Antibody mutations at the surface of a dioxygenase ferredoxin subunit

The surface covered by the antibody consisted mostly of loops, where two adjacent prolines, a pair of histidines and a tyrosine lay among charged side chains. It belonged to a putative dioxygenase ferredoxin subunit from Gammaproteobacteria. Every structure and every effect on binding described here was computed, and none was measured.

The target sequence was: MTSSDWTAVARVGEIPDQQCLRCDIDDEPIAVYNLRGEYFAIEDRCSHDDGELADGWVENGCAVCPRHGARFDIRTGRVTAPPAYEDIHSFPLRVVGDVIEVYDDRD

The starting heavy and light variable domains were: VH: QVQLQQWGAGLLKPSETLSLTCAVYGGSLSNSLDSWIRQPPGKGLEWIGEIHDDGRTNYNPSLKSRVTMSVDTSKNQFSLKVSSVTAADTAVYFCARWLFPPGLMMVWGKGTTVTVSS VL: QSVLTQPPSASGTPGQRVSISCSGSSSNIGRSSVWWYQQLPGTAPKLLIFDDNQRPSGVPDRFSGSKSGTSASLAISGLRSEDEADYYCAALDSSLKMWVFGTGTKVTVL

Residues were numbered sequentially along each chain, without an antibody numbering scheme. Antibody residues are marked heavy or light. Each mutant was compared with the parent sequence, meaning the best design up to that point, and its mutations were carried forward only if it improved on that design.

Heavy N31D + heavy R56K was predicted to be neutral. In CDR-H1, the backbone of heavy Asp31 gained a hydrogen bond to target His68, while in CDR-H2, heavy Lys56 lost the bond that arginine had made to the backbone of target His48. The gain and loss may have cancelled.

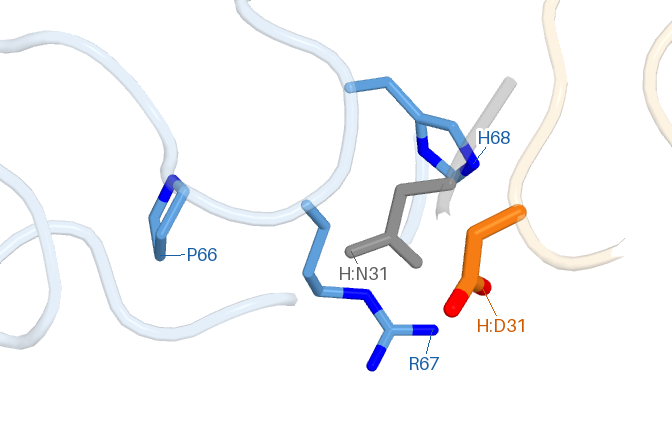
Heavy N31D is shown beside target Pro66, Arg67 and His68, with the old side chain gray, the new one orange and target residues blue. Only one of the repeated predictions is pictured each time, with dashes for its possible hydrogen bonds; the text goes by what most predictions agree on, which may be fewer bonds.

Heavy N31E also made no appreciable difference to the prediction. Asparagine had only grazed target Arg67 and His68, whereas the longer glutamate lay against both, with a salt bridge to the arginine and a hydrogen bond to the histidine. These plausible contacts did not explain the lack of benefit.

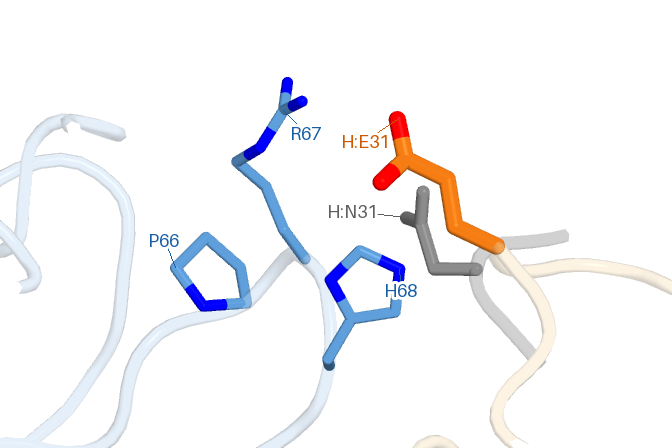
Heavy N31E is shown with target Pro66, Arg67 and His68.

Heavy S32Y, the next position in CDR-H1, was predicted to be harmful. The serine had made marginal contact with target His68, and the mutant could not be placed reliably. A bulky ring may not have fitted there.

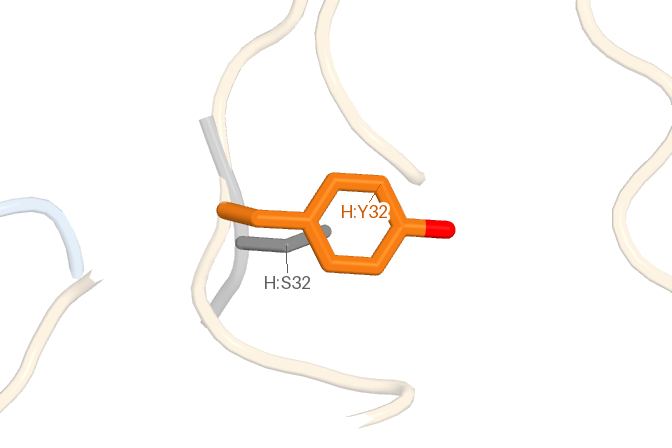
Heavy S32Y is shown with no target residue near enough to draw.

In CDR-H3, heavy F100L was predicted to be harmless. Phenylalanine had rested on target His68 and Gly69, and leucine kept only the histidine contact. A smaller hydrophobic side chain apparently sufficed, but the parent sequence stayed unchanged.

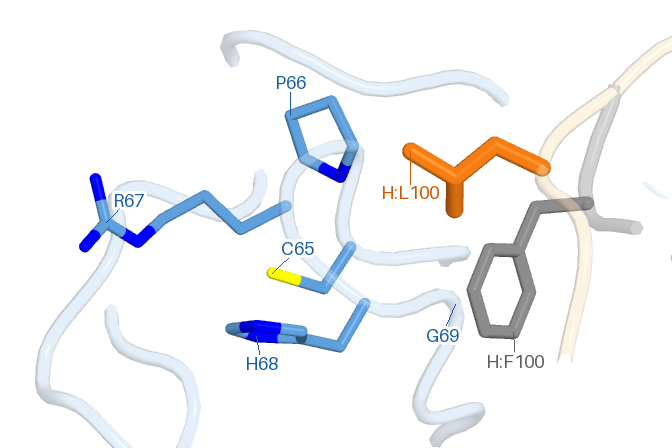
Heavy F100L is shown against the target stretch from Cys65 to Gly69.

Heavy L33F was predicted to be beneficial and entered the parent sequence. Leucine at this CDR-H1 position had touched target Pro83, while phenylalanine covered both Pro82 and Pro83. Aromatic faces stack well against proline rings, which probably accounted for the gain.

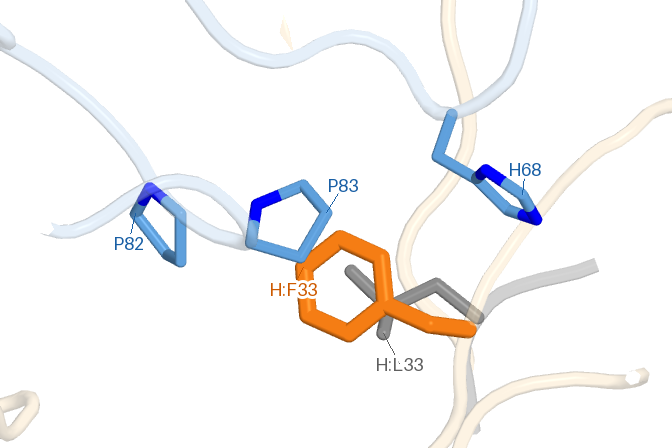
Heavy L33F is shown with target His68, Pro82 and Pro83.

Light S32D was predicted to be strongly deleterious. This CDR-L1 serine had formed a hydrogen bond with the backbone of target Thr80, and the mutant gave no trustworthy binding arrangement. Aspartate normally cannot donate a hydrogen bond as a hydroxyl can, and its charge may have been unwelcome near backbone oxygens.

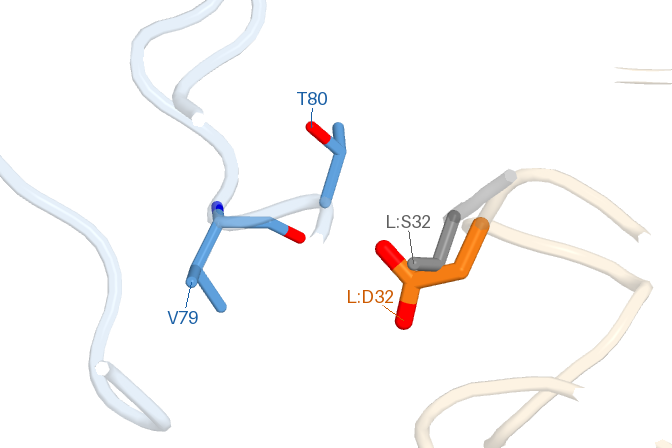
Light S32D is shown beside target Val79 and Thr80.

The light D51T mutant was superior by the score and became the parent sequence. In CDR-L2, aspartate had made a salt bridge to target Arg71 and a backbone hydrogen bond to target Asn60, whereas threonine merely brushed Arg71. The benefit may have arisen elsewhere, since light Ser33 and light Leu92 gained contacts with target Thr80, and heavy Phe100 reached target Val64.

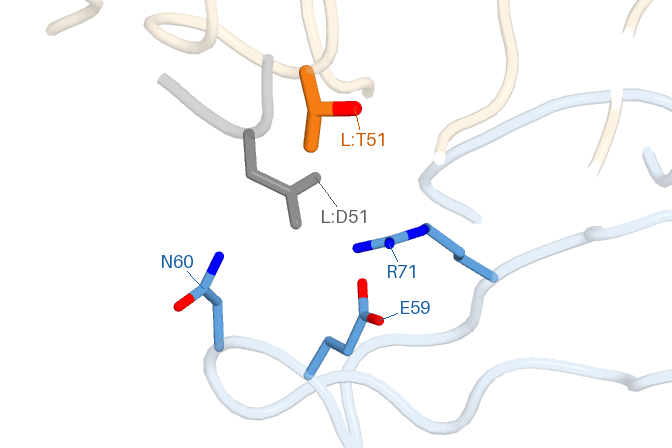
Light D51T is shown with target Glu59, Asn60 and Arg71.

Heavy F100W + light R31N was predicted to be very harmful. Heavy Phe100 had by then spanned target Trp57, Val64, Pro66, His68 and Gly69, and light Arg31 in CDR-L1 had formed a salt bridge with target Asp87. The mutant complex was too uncertain to interpret, and this pair alone could not apportion the damage.

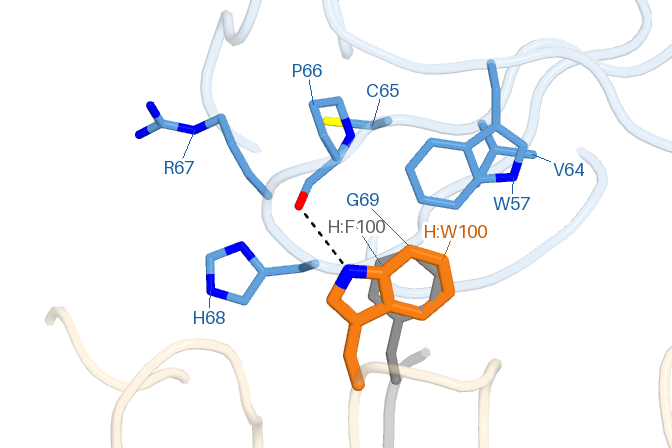
Heavy F100W is shown with target Trp57 and the stretch from Val64 to Gly69.

Heavy F100W alone was inferior by the score. Tryptophan kept the same target partners and added a hydrogen bond to the backbone of target Pro66, but light Trp35 lost contact with target Ala81. Since leucine had been tolerated earlier, the larger ring may have disturbed the neighboring fit.

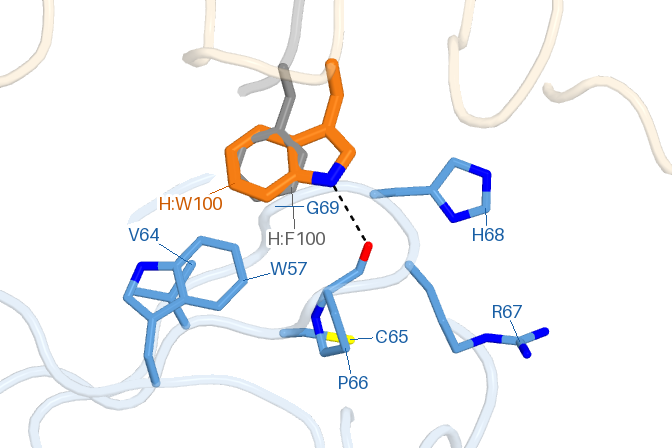
Heavy F100W is shown among target residues including Trp57, Pro66 and His68.

A large deleterious effect was predicted for heavy E50L + light R31Y. Heavy Glu50 in CDR-H2 had lain against target Tyr85 and formed a hydrogen bond with it, while light Arg31 had paired with target Asp87. The new side chains could supply neither that bond nor that charge, but no dependable pose emerged, and their separate effects remained unknown.

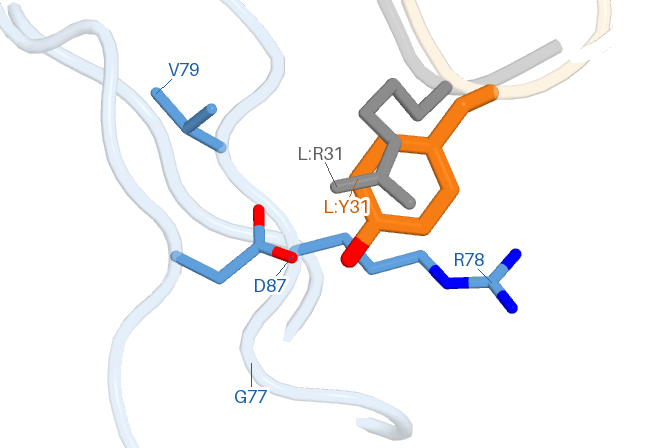
Light R31Y, laid onto the earlier design's pose, is shown with target Gly77, Arg78, Val79 and Asp87.

On its own, light R31N was predicted to be harmful. Asparagine still touched target Arg78 and removed the positive charge beside it, but gave up the salt bridge to target Asp87. That attraction seemed to be worth more than relief from the repulsion.

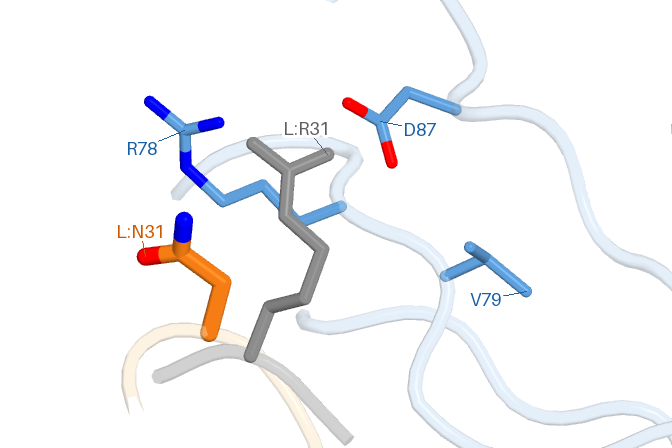
Light R31N is shown beside target Arg78, Val79 and Asp87.

Heavy H52T + light T51E was predicted to be helpful, and both mutations joined the parent sequence. In CDR-H2, histidine had contacted target His48 and Pro83. The compact threonine kept both, formed a hydrogen bond to His48 and also touched target His68. Light Glu51 restored a salt bridge to target Arg71, perhaps at a more comfortable reach than the original aspartate allowed. Neither mutation was tested alone, so the credit belonged to the pair.

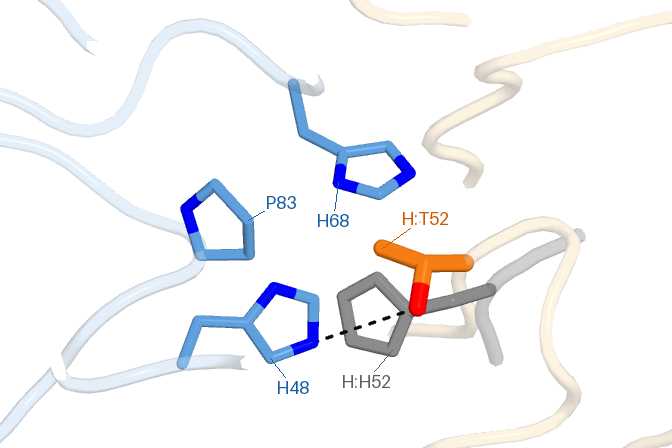
Heavy H52T is shown with target His48, His68 and Pro83.

The light S32H + light E51Y mutant was inferior by the score. Light Ser32 had by then only skimmed the target, and histidine added a hydrogen bond to the backbone of target Val79. Light Tyr51 stayed against target Arg71 but exchanged the salt bridge for a hydrogen bond. Because uncharged threonine had done well there, added bulk at either site was as plausible a cause as lost charge.

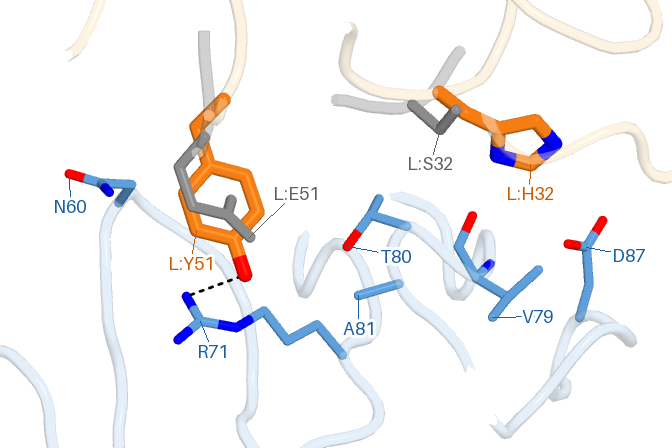
Light S32H + light E51Y is shown with target residues including Asn60, Arg71, Val79 and Thr80.

Light M98L, in CDR-L3, was predicted to be neutral. Both methionine and leucine scarcely reached target Tyr85, so this conservative exchange probably lay too near the edge to matter.

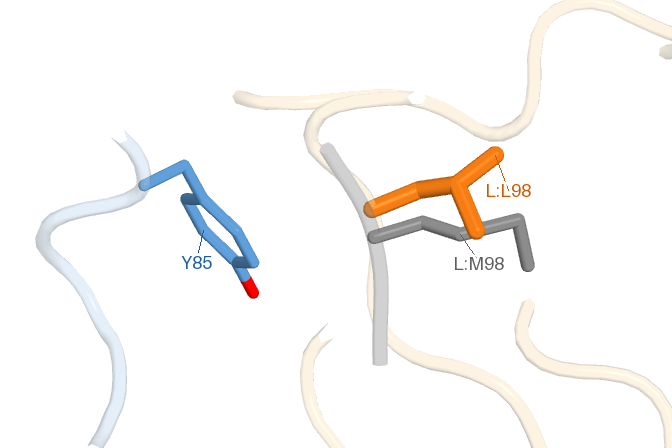
Light M98L is shown beside target Tyr85.

Heavy L104Y was predicted to be harmless and was not retained. Leucine in CDR-H3 had rested on target Pro82, whereas tyrosine formed hydrogen bonds with target Arg71 and the backbone of target Gly69. It appeared to trade a nonpolar contact for polar ones of similar value.

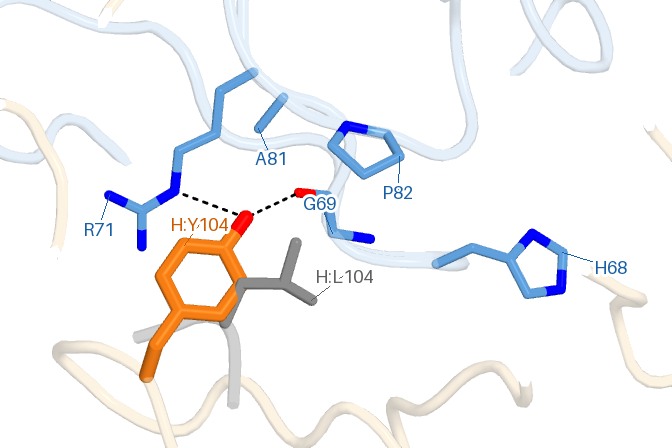
Heavy L104Y is shown with target residues including Gly69, Arg71 and Pro82.

Heavy T52N was far inferior by the score. Asparagine formed a hydrogen bond with target His68 but lost threonine's hold on target His48 and Pro83. Both histidine and threonine had touched those residues, which suggested that contact with them mattered more than polarity alone.

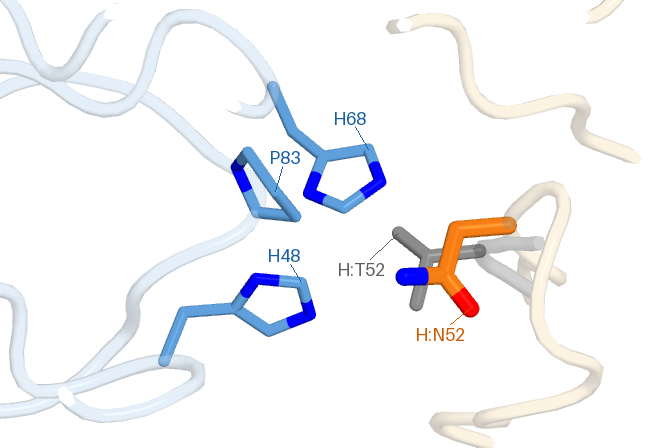
Heavy T52N is shown with target His48, His68 and Pro83.

Heavy D54Y + light K97N was predicted to be severely deleterious. In CDR-H2, heavy Tyr54 removed a negative charge near target Asp49 and leaned on target His68, while heavy Thr52 lost its packing against target His48 and Pro83. In CDR-L3, light Asn97 still touched target Tyr85 but lacked lysine's hydrogen bond to that residue's backbone and its salt bridge to target Glu86. Either disruption could have contributed.

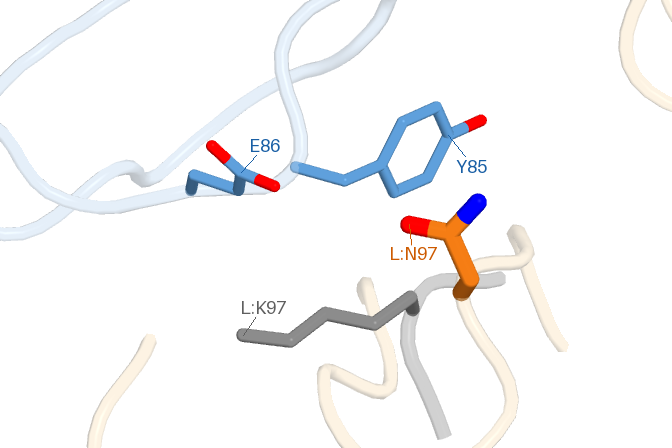
Light K97N is shown beside target Tyr85 and Glu86.

Heavy F33R was predicted to be harmful. Like phenylalanine, arginine contacted target Pro82 and Pro83, and it added a hydrogen bond to the Pro82 backbone, but heavy Trp98 lost contact with that proline. A flexible, charged side chain was probably a poorer cover for this nonpolar patch.

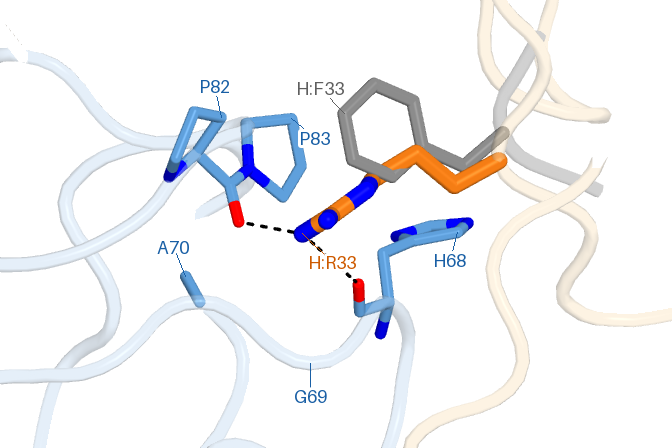
Heavy F33R is shown with target residues including His68, Pro82 and Pro83.

The best design overall carried heavy L33F + heavy H52T + light D51E, the last reached by way of threonine. It was far superior to the start by the score, although its interface was predicted with only moderate confidence.

The final sequences were: VH: QVQLQQWGAGLLKPSETLSLTCAVYGGSLSNSFDSWIRQPPGKGLEWIGEITDDGRTNYNPSLKSRVTMSVDTSKNQFSLKVSSVTAADTAVYFCARWLFPPGLMMVWGKGTTVTVSS VL: QSVLTQPPSASGTPGQRVSISCSGSSSNIGRSSVWWYQQLPGTAPKLLIFEDNQRPSGVPDRFSGSKSGTSASLAISGLRSEDEADYYCAALDSSLKMWVFGTGTKVTVL

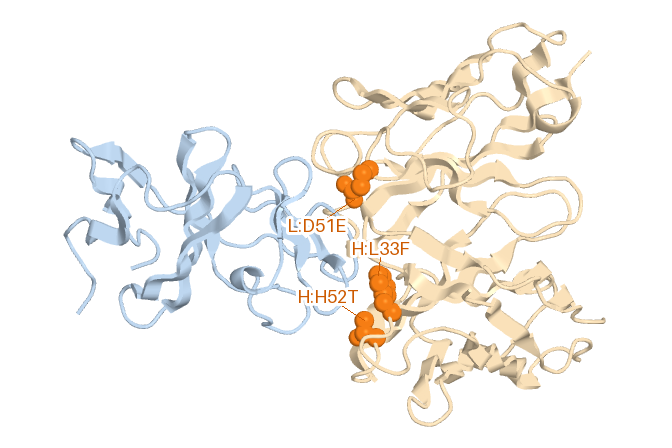
The whole final complex is shown with the target pale blue, the antibody pale orange and the side chains that differ from the start as orange spheres.

The predictions favored an aromatic and hydrophobic cover over target Pro82 and Pro83, with heavy Phe33 spanning both and heavy Trp98, light Leu92 and light Trp99 gathered on Pro82. They favored compact, polar heavy Thr52 by target His48 together with acidic light Glu51 by target Arg71. Around this center, they supported keeping positive light Arg31 opposite target Asp87 and, on the weaker evidence of paired mutations, light Lys97 opposite target Glu86 and heavy Glu50 bonded to target Tyr85. Heavy position 100 suited phenylalanine or leucine.

The predictions disfavored tyrosine at heavy 32, arginine at heavy 33, asparagine at heavy 52, tryptophan at heavy 100 and aspartate at light 32. On this surface, a new hydrogen bond was seldom predicted to help when it came at the expense of existing packing.